# Designing a minibinder against WhiB

The target was the transcriptional regulator WhiB from Nonomuraea.

Target sequence: MPERITSDWTDRAACRDADPRLFFPADGEREGQRKWREVKAKRVCGPCQVQADCLEYALARNEREGVWGGLNPVQRAREADRRAALPPPPKPALVVEKTCTRCGVVQPVAAFTKDAKQRDGLNPWCRGCTIEASKRRRAAEQAVA

Starting minibinder: NVREEFEEMIRAAAAAQGYSEEEAAEFLRELKSKSSPTDLVFELGEKLNMNAIEIMLLYSLYRRIQ

Predicted starting complex, target first:
Amino acid sequence: MPERITSDWTDRAACRDADPRLFFPADGEREGQRKWREVKAKRVCGPCQVQADCLEYALARNEREGVWGGLNPVQRAREADRRAALPPPPKPALVVEKTCTRCGVVQPVAAFTKDAKQRDGLNPWCRGCTIEASKRRRAAEQAVA
Amino acid sequence: NVREEFEEMIRAAAAAQGYSEEEAAEFLRELKSKSSPTDLVFELGEKLNMNAIEIMLLYSLYRRIQ
């Protein structure tokens, strides 16, 4: 059977029991009616525990109508502009240091060789410990690339 | 594809309520055969026992097809 287009957040939306017409303009809606409807819609969205997920959905799809995540179309356009002006979020490389599991010394991530098999992509031992182990076996110095 | 998402949502909701594929196809034909007013989409969503957020998603897709 086809999957629903919704995700886990739609099951928790505060608007589930609300009149869906509250969130979308009726044909021929006048400005005063729109403002009042939007106030009522935003009151429903205010306590919504998935408000952020709803907003992200609407932004990702470029929804041009209706109240989503507590924002009307003008407010969502402003939010999209705001996000486009921000620098990209920092990557998980905010971790700039790592503890060597062999010697226990905290060192910059640069002190660890890359190892794609690891969850963080880094050897759990620092280069110093890796070199020490290789002196006992010969060959670790060639693993630095 | 917006149209495929819309039709799939209707068929899934219809199936969940026990409607046949032929009945779901008829719901879709009715929406195509007239200048469907906004209320027709909301009424169909309620008939298919969709909750308000599901109806909002359905309506959003409908507007994008138009």

All structures and binding outcomes described here were computed, not measured.

## 1. E8R + I53L + Y59N

With E8R + I53L + Y59N, the design was predicted to bind about as tightly as the starting sequence, which remained the incumbent. On the binder's fourth helix, L53 lay against the same target residues as isoleucine had (W9, T10, A13 and C15), suggesting that this largely nonpolar patch accepted either shape. N59 gave up most of the tyrosine's contact with target F24, and R8, on the first helix, found no lasting partner.

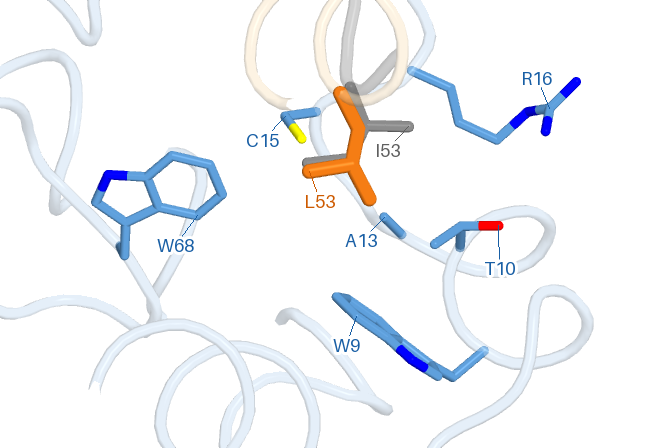
I53L beside target W9, T10, A13 and C15, with the old side chain gray, the new one orange and target residues blue. Dashes in these pictures mark polar contacts in a single prediction; the text follows the consensus of the predictions, so the two can differ.

## 2. T38G + I53N + I55R

T38G + I53N + I55R gave a design predicted to bind more weakly, and it was set aside. No reliable bound arrangement emerged, so the new contacts were unknown. Binder I53 had covered the patch around target W9 and I55 had rested on target P20, whereas T38 only grazed target D27. Replacing two hydrocarbon side chains with polar ones was the likeliest cause.

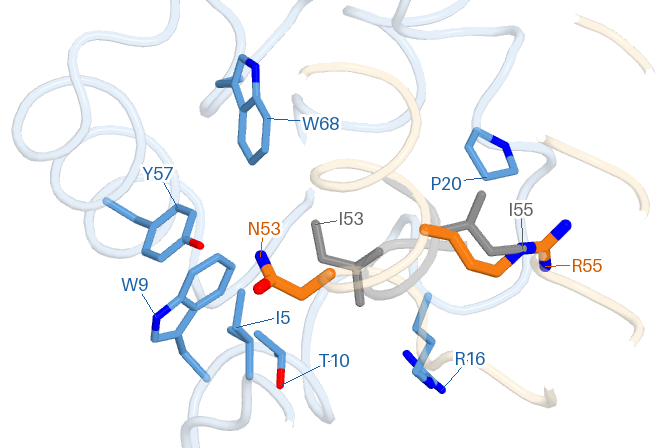
I53N and I55R with target W9, T10, R16 and P20.

## 3. A12E

Predicted binding was essentially unchanged by A12E, and the incumbent stayed. This first-helix position sat at the margin of the interface: alanine brushed target P2, and glutamate merely brushed target E3.

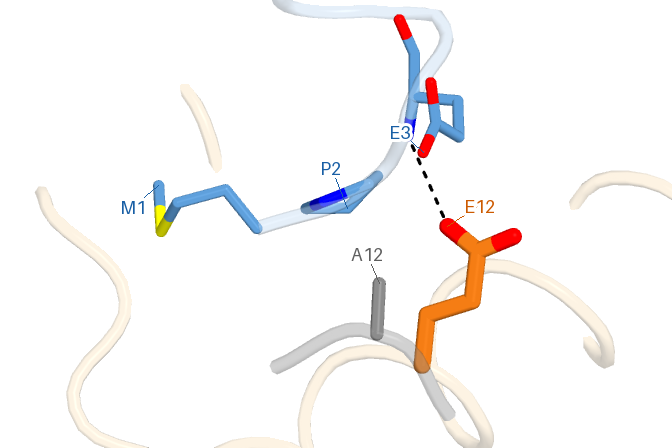
A12E near target M1, P2 and E3.

## 4. D39E + N51D + I53V

The variant D39E + N51D + I53V was predicted to bind more tightly and became the incumbent. On the third helix, D39 had scarcely reached target R21, but the longer glutamate formed a salt bridge with it. In the loop before the fourth helix, D51 kept the asparagine's contact with target R16 and added another salt bridge. The smaller V53 touched target T10, C15 and R16, leaving W9 and A13. Pairing acids with both arginines plausibly helped, though the changes were not tested separately.

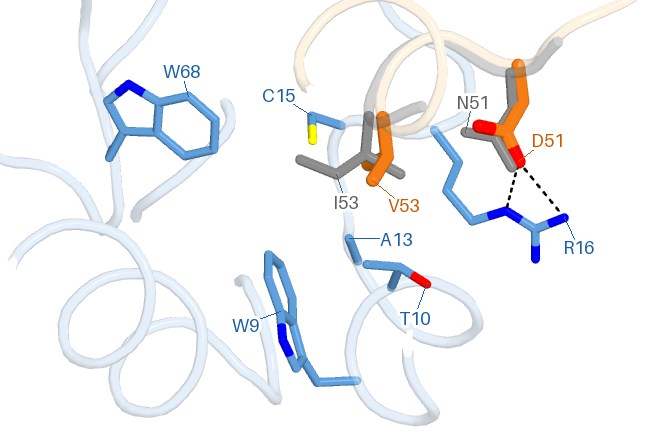
I53V and N51D with target W9, T10, C15 and R16.

## 5. E54M + R64E

E54M + R64E left predicted binding about where it was and was not kept. Binder M54 settled against target T10, where glutamate had only skimmed T6. At the end of the fourth helix, R64 had formed a salt bridge with target E63 and a hydrogen bond to the backbone of target R61, despite lying near that residue's positive charge. E64 paired with R61 instead, so one ion pair may simply have replaced another.

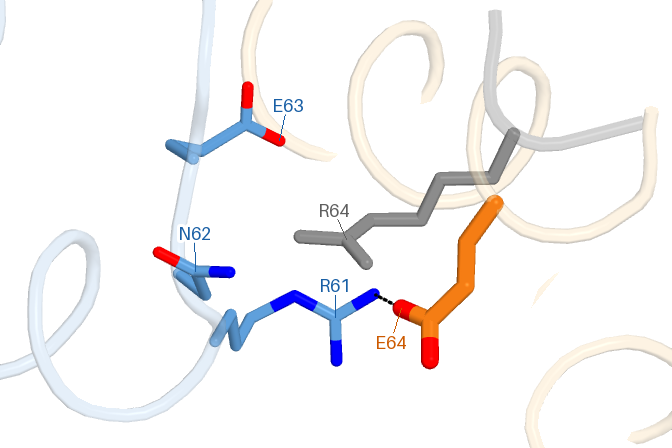
R64E beside target R61, N62 and E63.

## 6. L57I + S60A

Tighter binding was predicted for L57I + S60A, and both changes were carried forward. Like leucine, binder I57 lay against target Y57 and W68. Binder A60 stayed on W68 but lost the serine's hydrogen bond to target E63. Elsewhere, binder V53 shifted from target R16 to W9 and A13, and binder E5 gained a salt bridge with target R61. The fourth helix appeared to sit better on the aromatic surface.

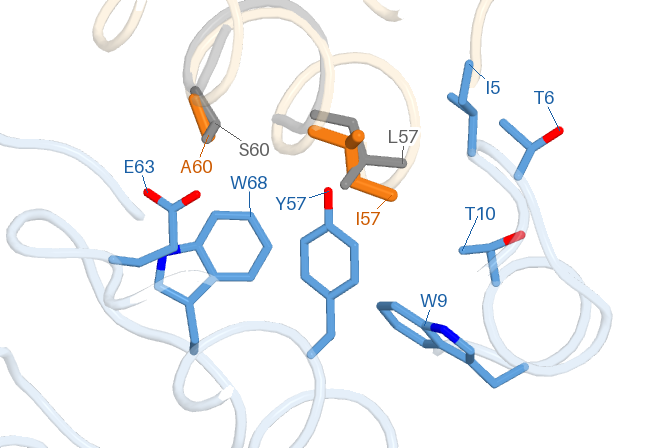
L57I and S60A with target W9, Y57, E63 and W68.

## 7. E46K + A52S

The design carrying E46K + A52S was predicted to bind about as well as the incumbent, which was retained. On the third helix, K46 replaced a salt bridge to target R21 with a like-charge encounter, though it also removed an acid from near target D19. At the start of the fourth helix, S52 kept the alanine's contacts and added hydrogen bonds to the backbone of target R16 and A18. Gains and losses may have cancelled.

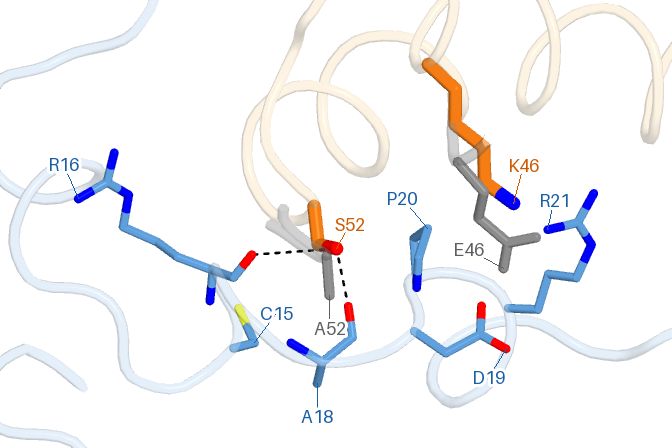
A52S and E46K with target R16, A18, D19, P20 and R21.

## 8. T38K + A60M + R64M

T38K + A60M + R64M produced a new incumbent, predicted to bind more tightly. Where alanine had touched only target W68, the long, flexible M60 also reached target Y57, R61 and E63. Binder K38, on the third helix, donated a hydrogen bond to the backbone of target P25; threonine had held no steady contact. M64 surrendered the arginine's polar interactions, but binder R63 took up a salt bridge with target E63. The broader packing at position 60 was an attractive explanation, although it was not isolated.

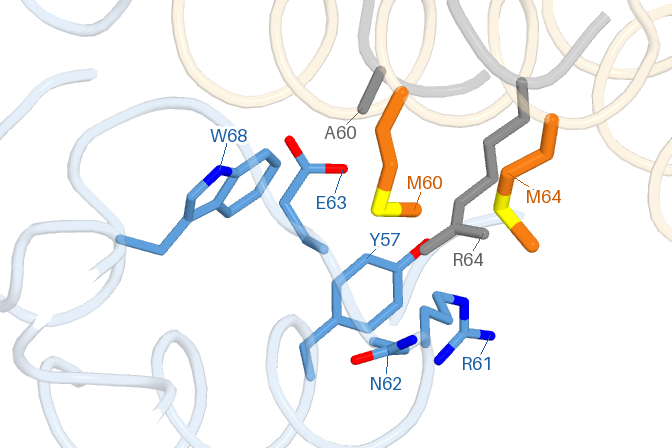
A60M and R64M with target Y57, R61, E63 and W68.

## 9. R63Y + M64D

Much weaker binding was predicted for R63Y + M64D, and the pair was dropped. Binder R63 had bridged target E63 and E65, while M64 barely met target R61. Neither replacement held a lasting contact, and a new hydrogen bond from binder Y59 to target E65 evidently did not compensate. Removing a positive charge and adding a negative one probably suited this acidic loop poorly.

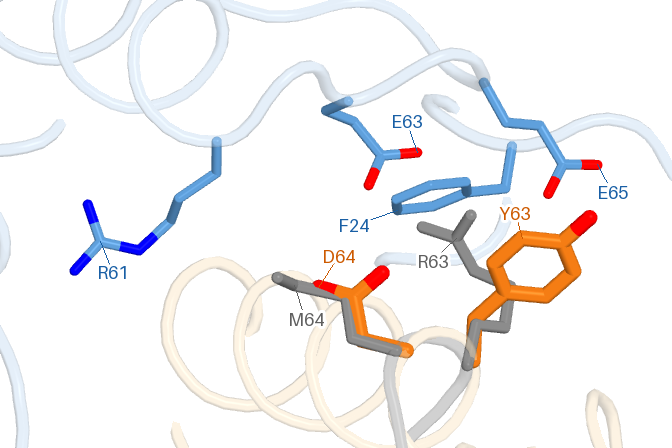
R63Y and M64D near target R61, E63 and E65.

## 10. I57L

The single reversion I57L was predicted to bind more weakly, so isoleucine stayed. Leucine still touched target Y57 and W68 but lost target W9, and the salt bridge between binder E5 and target R61 disappeared. Because the two side chains are isomers, the difference pointed to shape: branching nearer the backbone seemed to fit this aromatic cluster better.

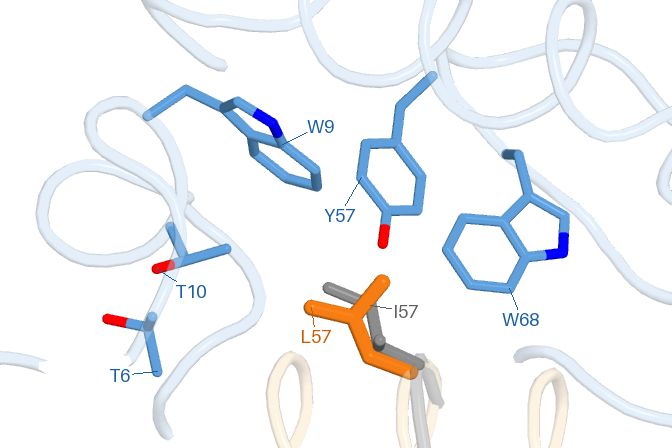
I57L among target W9, Y57 and W68.

## 11. E43I + A52L

E43I + A52L was rejected, being predicted to bind far more weakly. Binder L52 kept the backbone hydrogen bond to target R16 and touched more than alanine had, adding target C15, A18 and F23. However, binder F42 and E46 both lost hold of target R21. Position 43, on the third helix, had only grazed R21 and now made no steady contact. The bulky leucine may have wedged the surfaces apart, gaining local contacts at the expense of others.

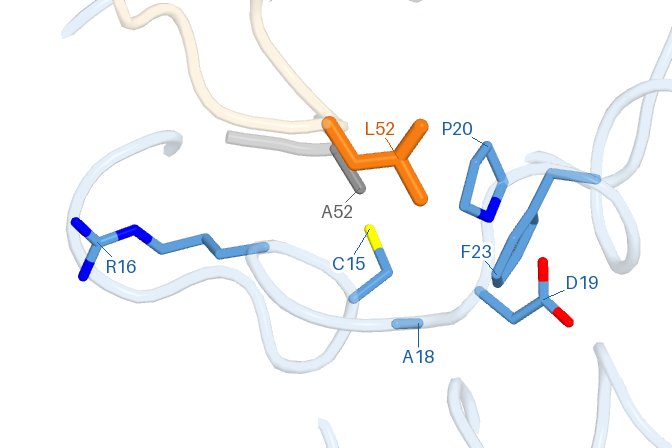
A52L against target C15, R16, A18, P20 and F23.

## 12. D51T + I55E + I57L

The incumbent also survived D51T + I55E + I57L, which was predicted to bind much more weakly. Binder T51 touched target R16 but could not form the aspartate's salt bridge. E55 put a carboxylate in place of hydrocarbon against the nonpolar ring of target P20. L57 reached target T6 as well as the aromatic cluster, but had been unfavorable alone in step 10. All three changes could have contributed.

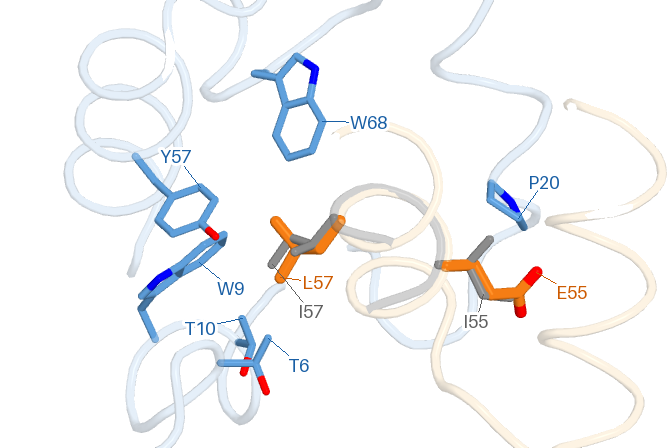
I57L and I55E with target T6, W9, P20, Y57 and W68.

## 13. F42L

With F42L alone, the design was predicted to bind more weakly, and phenylalanine was retained. From the third helix, its ring had spanned target R21 and F24, whereas leucine reached only R21. A broad, flat side chain apparently covered this surface better.

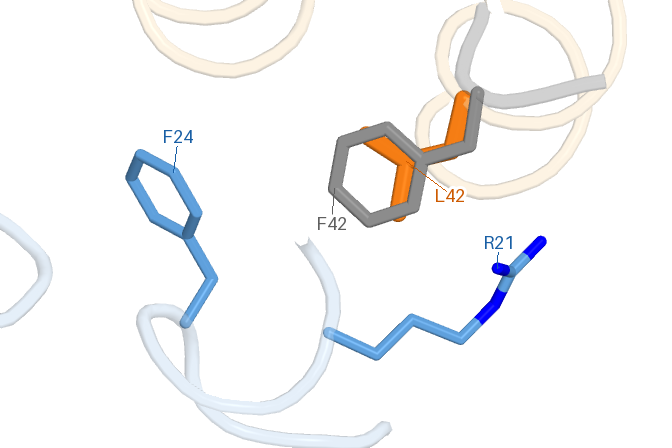
F42L beside target R21 and F24.

## 14. E46K + R63A

E46K + R63A weakened predicted binding and was discarded. Binder K46 again faced the like charge of target R21 instead of pairing with it, and A63 lost the salt bridges to target E63 and E65. Since E46K had been tolerated in step 7, suspicion fell on the missing arginine, though A52S might have masked a cost in that earlier step.

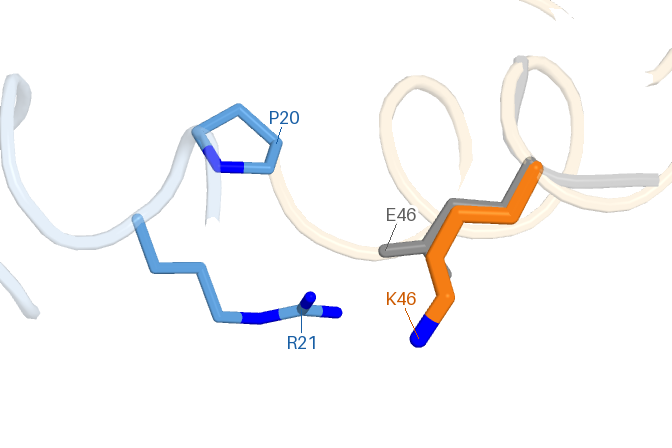
E46K near target P20 and R21.

## 15. E5D + F42D + D51E

The combination E5D + F42D + D51E was predicted to bind far more weakly and was not adopted. The shorter binder D5 no longer reached target R61. D42 exchanged aromatic packing for a salt bridge with target R21, while binder E39 lost its own bridge to that arginine. E51 still paired with target R16 but approached the negative charge of target D17. The result suggested that acids needed the right reach, and that another partner for R21 was no substitute for the ring.

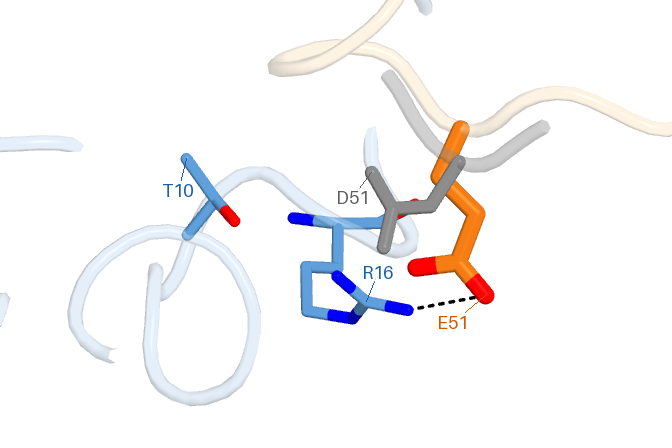
D51E with target T10 and R16.

## 16. A52G

A52G was predicted to bind more tightly and became the incumbent. Glycine preserved the backbone hydrogen bond to target R16 while giving up the alanine's packing against target R16 and P20. Binder F42 and M56 both gained contact with P20, although F42 left target F24. Removing the methyl group probably let neighboring side chains settle closer. That reading fitted the poor showing of leucine here; serine may have paid for its size with hydrogen bonds.

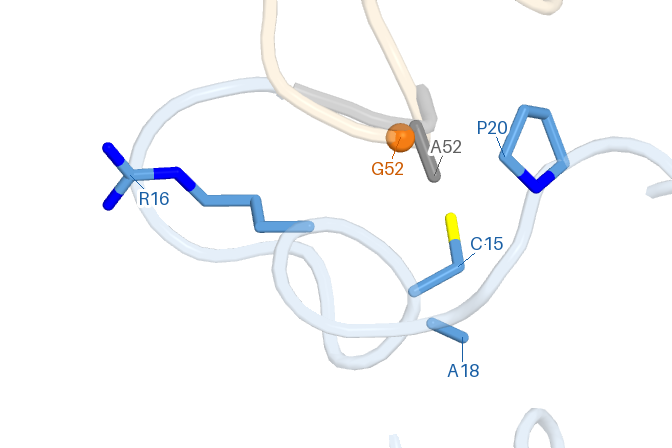
A52G beside target C15, R16, A18 and P20.

## 17. E5R + M50D + V53Y

Predicted binding fell steeply with E5R + M50D + V53Y, and the variant was abandoned. It had no trustworthy bound model, so only the former contacts offered clues. Binder E5 had paired with target R61, which arginine would tend to repel. V53 had fitted among target W9, T10, A13 and C15, where tyrosine may have been too large. Loop residue M50 had made no consistent contact.

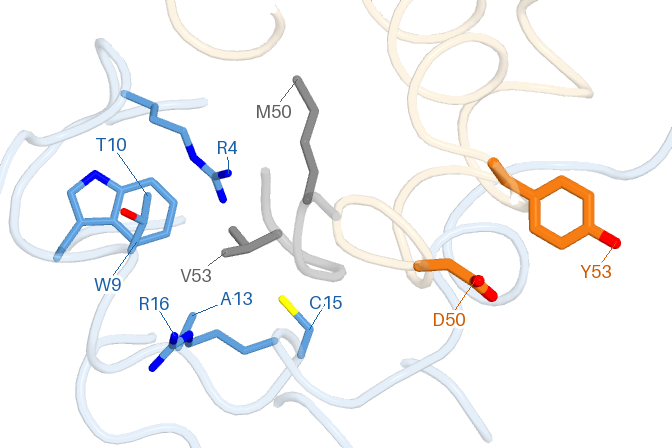
V53Y and M50D, with the variant laid onto the earlier design's pose, near target W9, T10, A13, C15 and R16.

## 18. A12L + M50I + M60F

A12L + M50I + M60F was predicted to bind much more weakly and was not kept. Binder positions 12 and 50 had no steady target contact before or after. F60 retained target R61 and E63 but lost the methionine's contacts with target Y57 and W68. Binder E5 also lost its salt bridge with R61, while binder K38 gained one with target E65. A rigid ring seemed unable to follow the surface as methionine had, though indirect effects of the other changes remained possible.

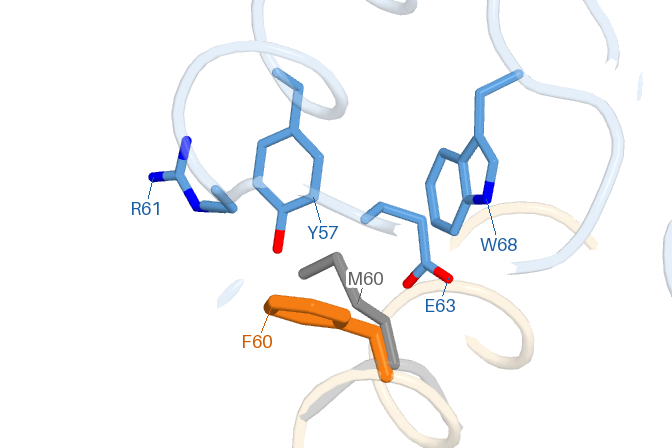
M60F with target Y57, R61, E63 and W68.

## What the predictions favored

The best design came from step 16 and carried T38K + D39E + N51D + A52G + I53V + L57I + S60M + R64M relative to the start. It was predicted to bind far more tightly than the starting design, with a confidently modelled interface.

Final minibinder: NVREEFEEMIRAAAAAQGYSEEEAAEFLRELKSKSSPKELVFELGEKLNMDGVEIMILYMLYRMIQ

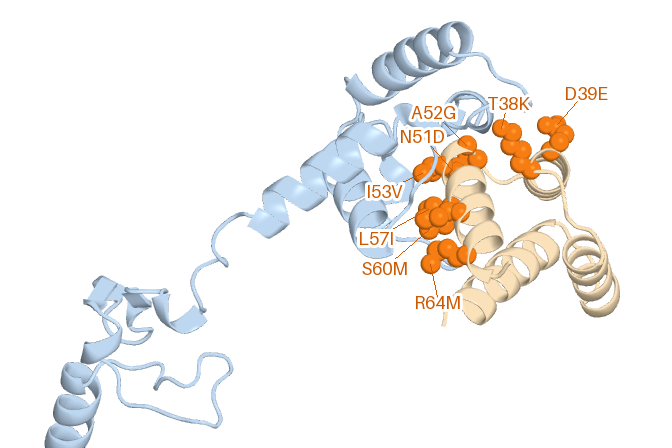
The final complex, with the target pale blue, the binder pale orange and side chains that differ from the start shown as orange spheres.

The predictions favored a nonpolar face on the binder's fourth helix, matched closely in size and shape. Binder V53 occupied the patch around target W9 and C15, I55 rested on target P20, and M56 reached target C15, P20, F23, F24 and W68. Binder I57 and the flexible M60 covered target Y57 and W68. Single changes gave the clearest preferences: isoleucine over leucine at binder position 57, phenylalanine over leucine at 42, and glycine over alanine at 52, where the backbone bonded to target R16.

Around this core, the predictions favored complementary charges, although that evidence came from combined changes. Binder D51 paired with target R16, E39 and E46 with target R21, E5 with target R61, and E54 with target R4. Binder R63 served the acidic target residues E63 and E65, and binder K38 reached the backbone of target P25.

The features to avoid, judging from variants predicted to bind more weakly, were bulk at binder position 52, aromatic rings at 53 or 60, polar or charged groups at 42, 53 or 55, and loss of the charged partners at 5, 51 and 63.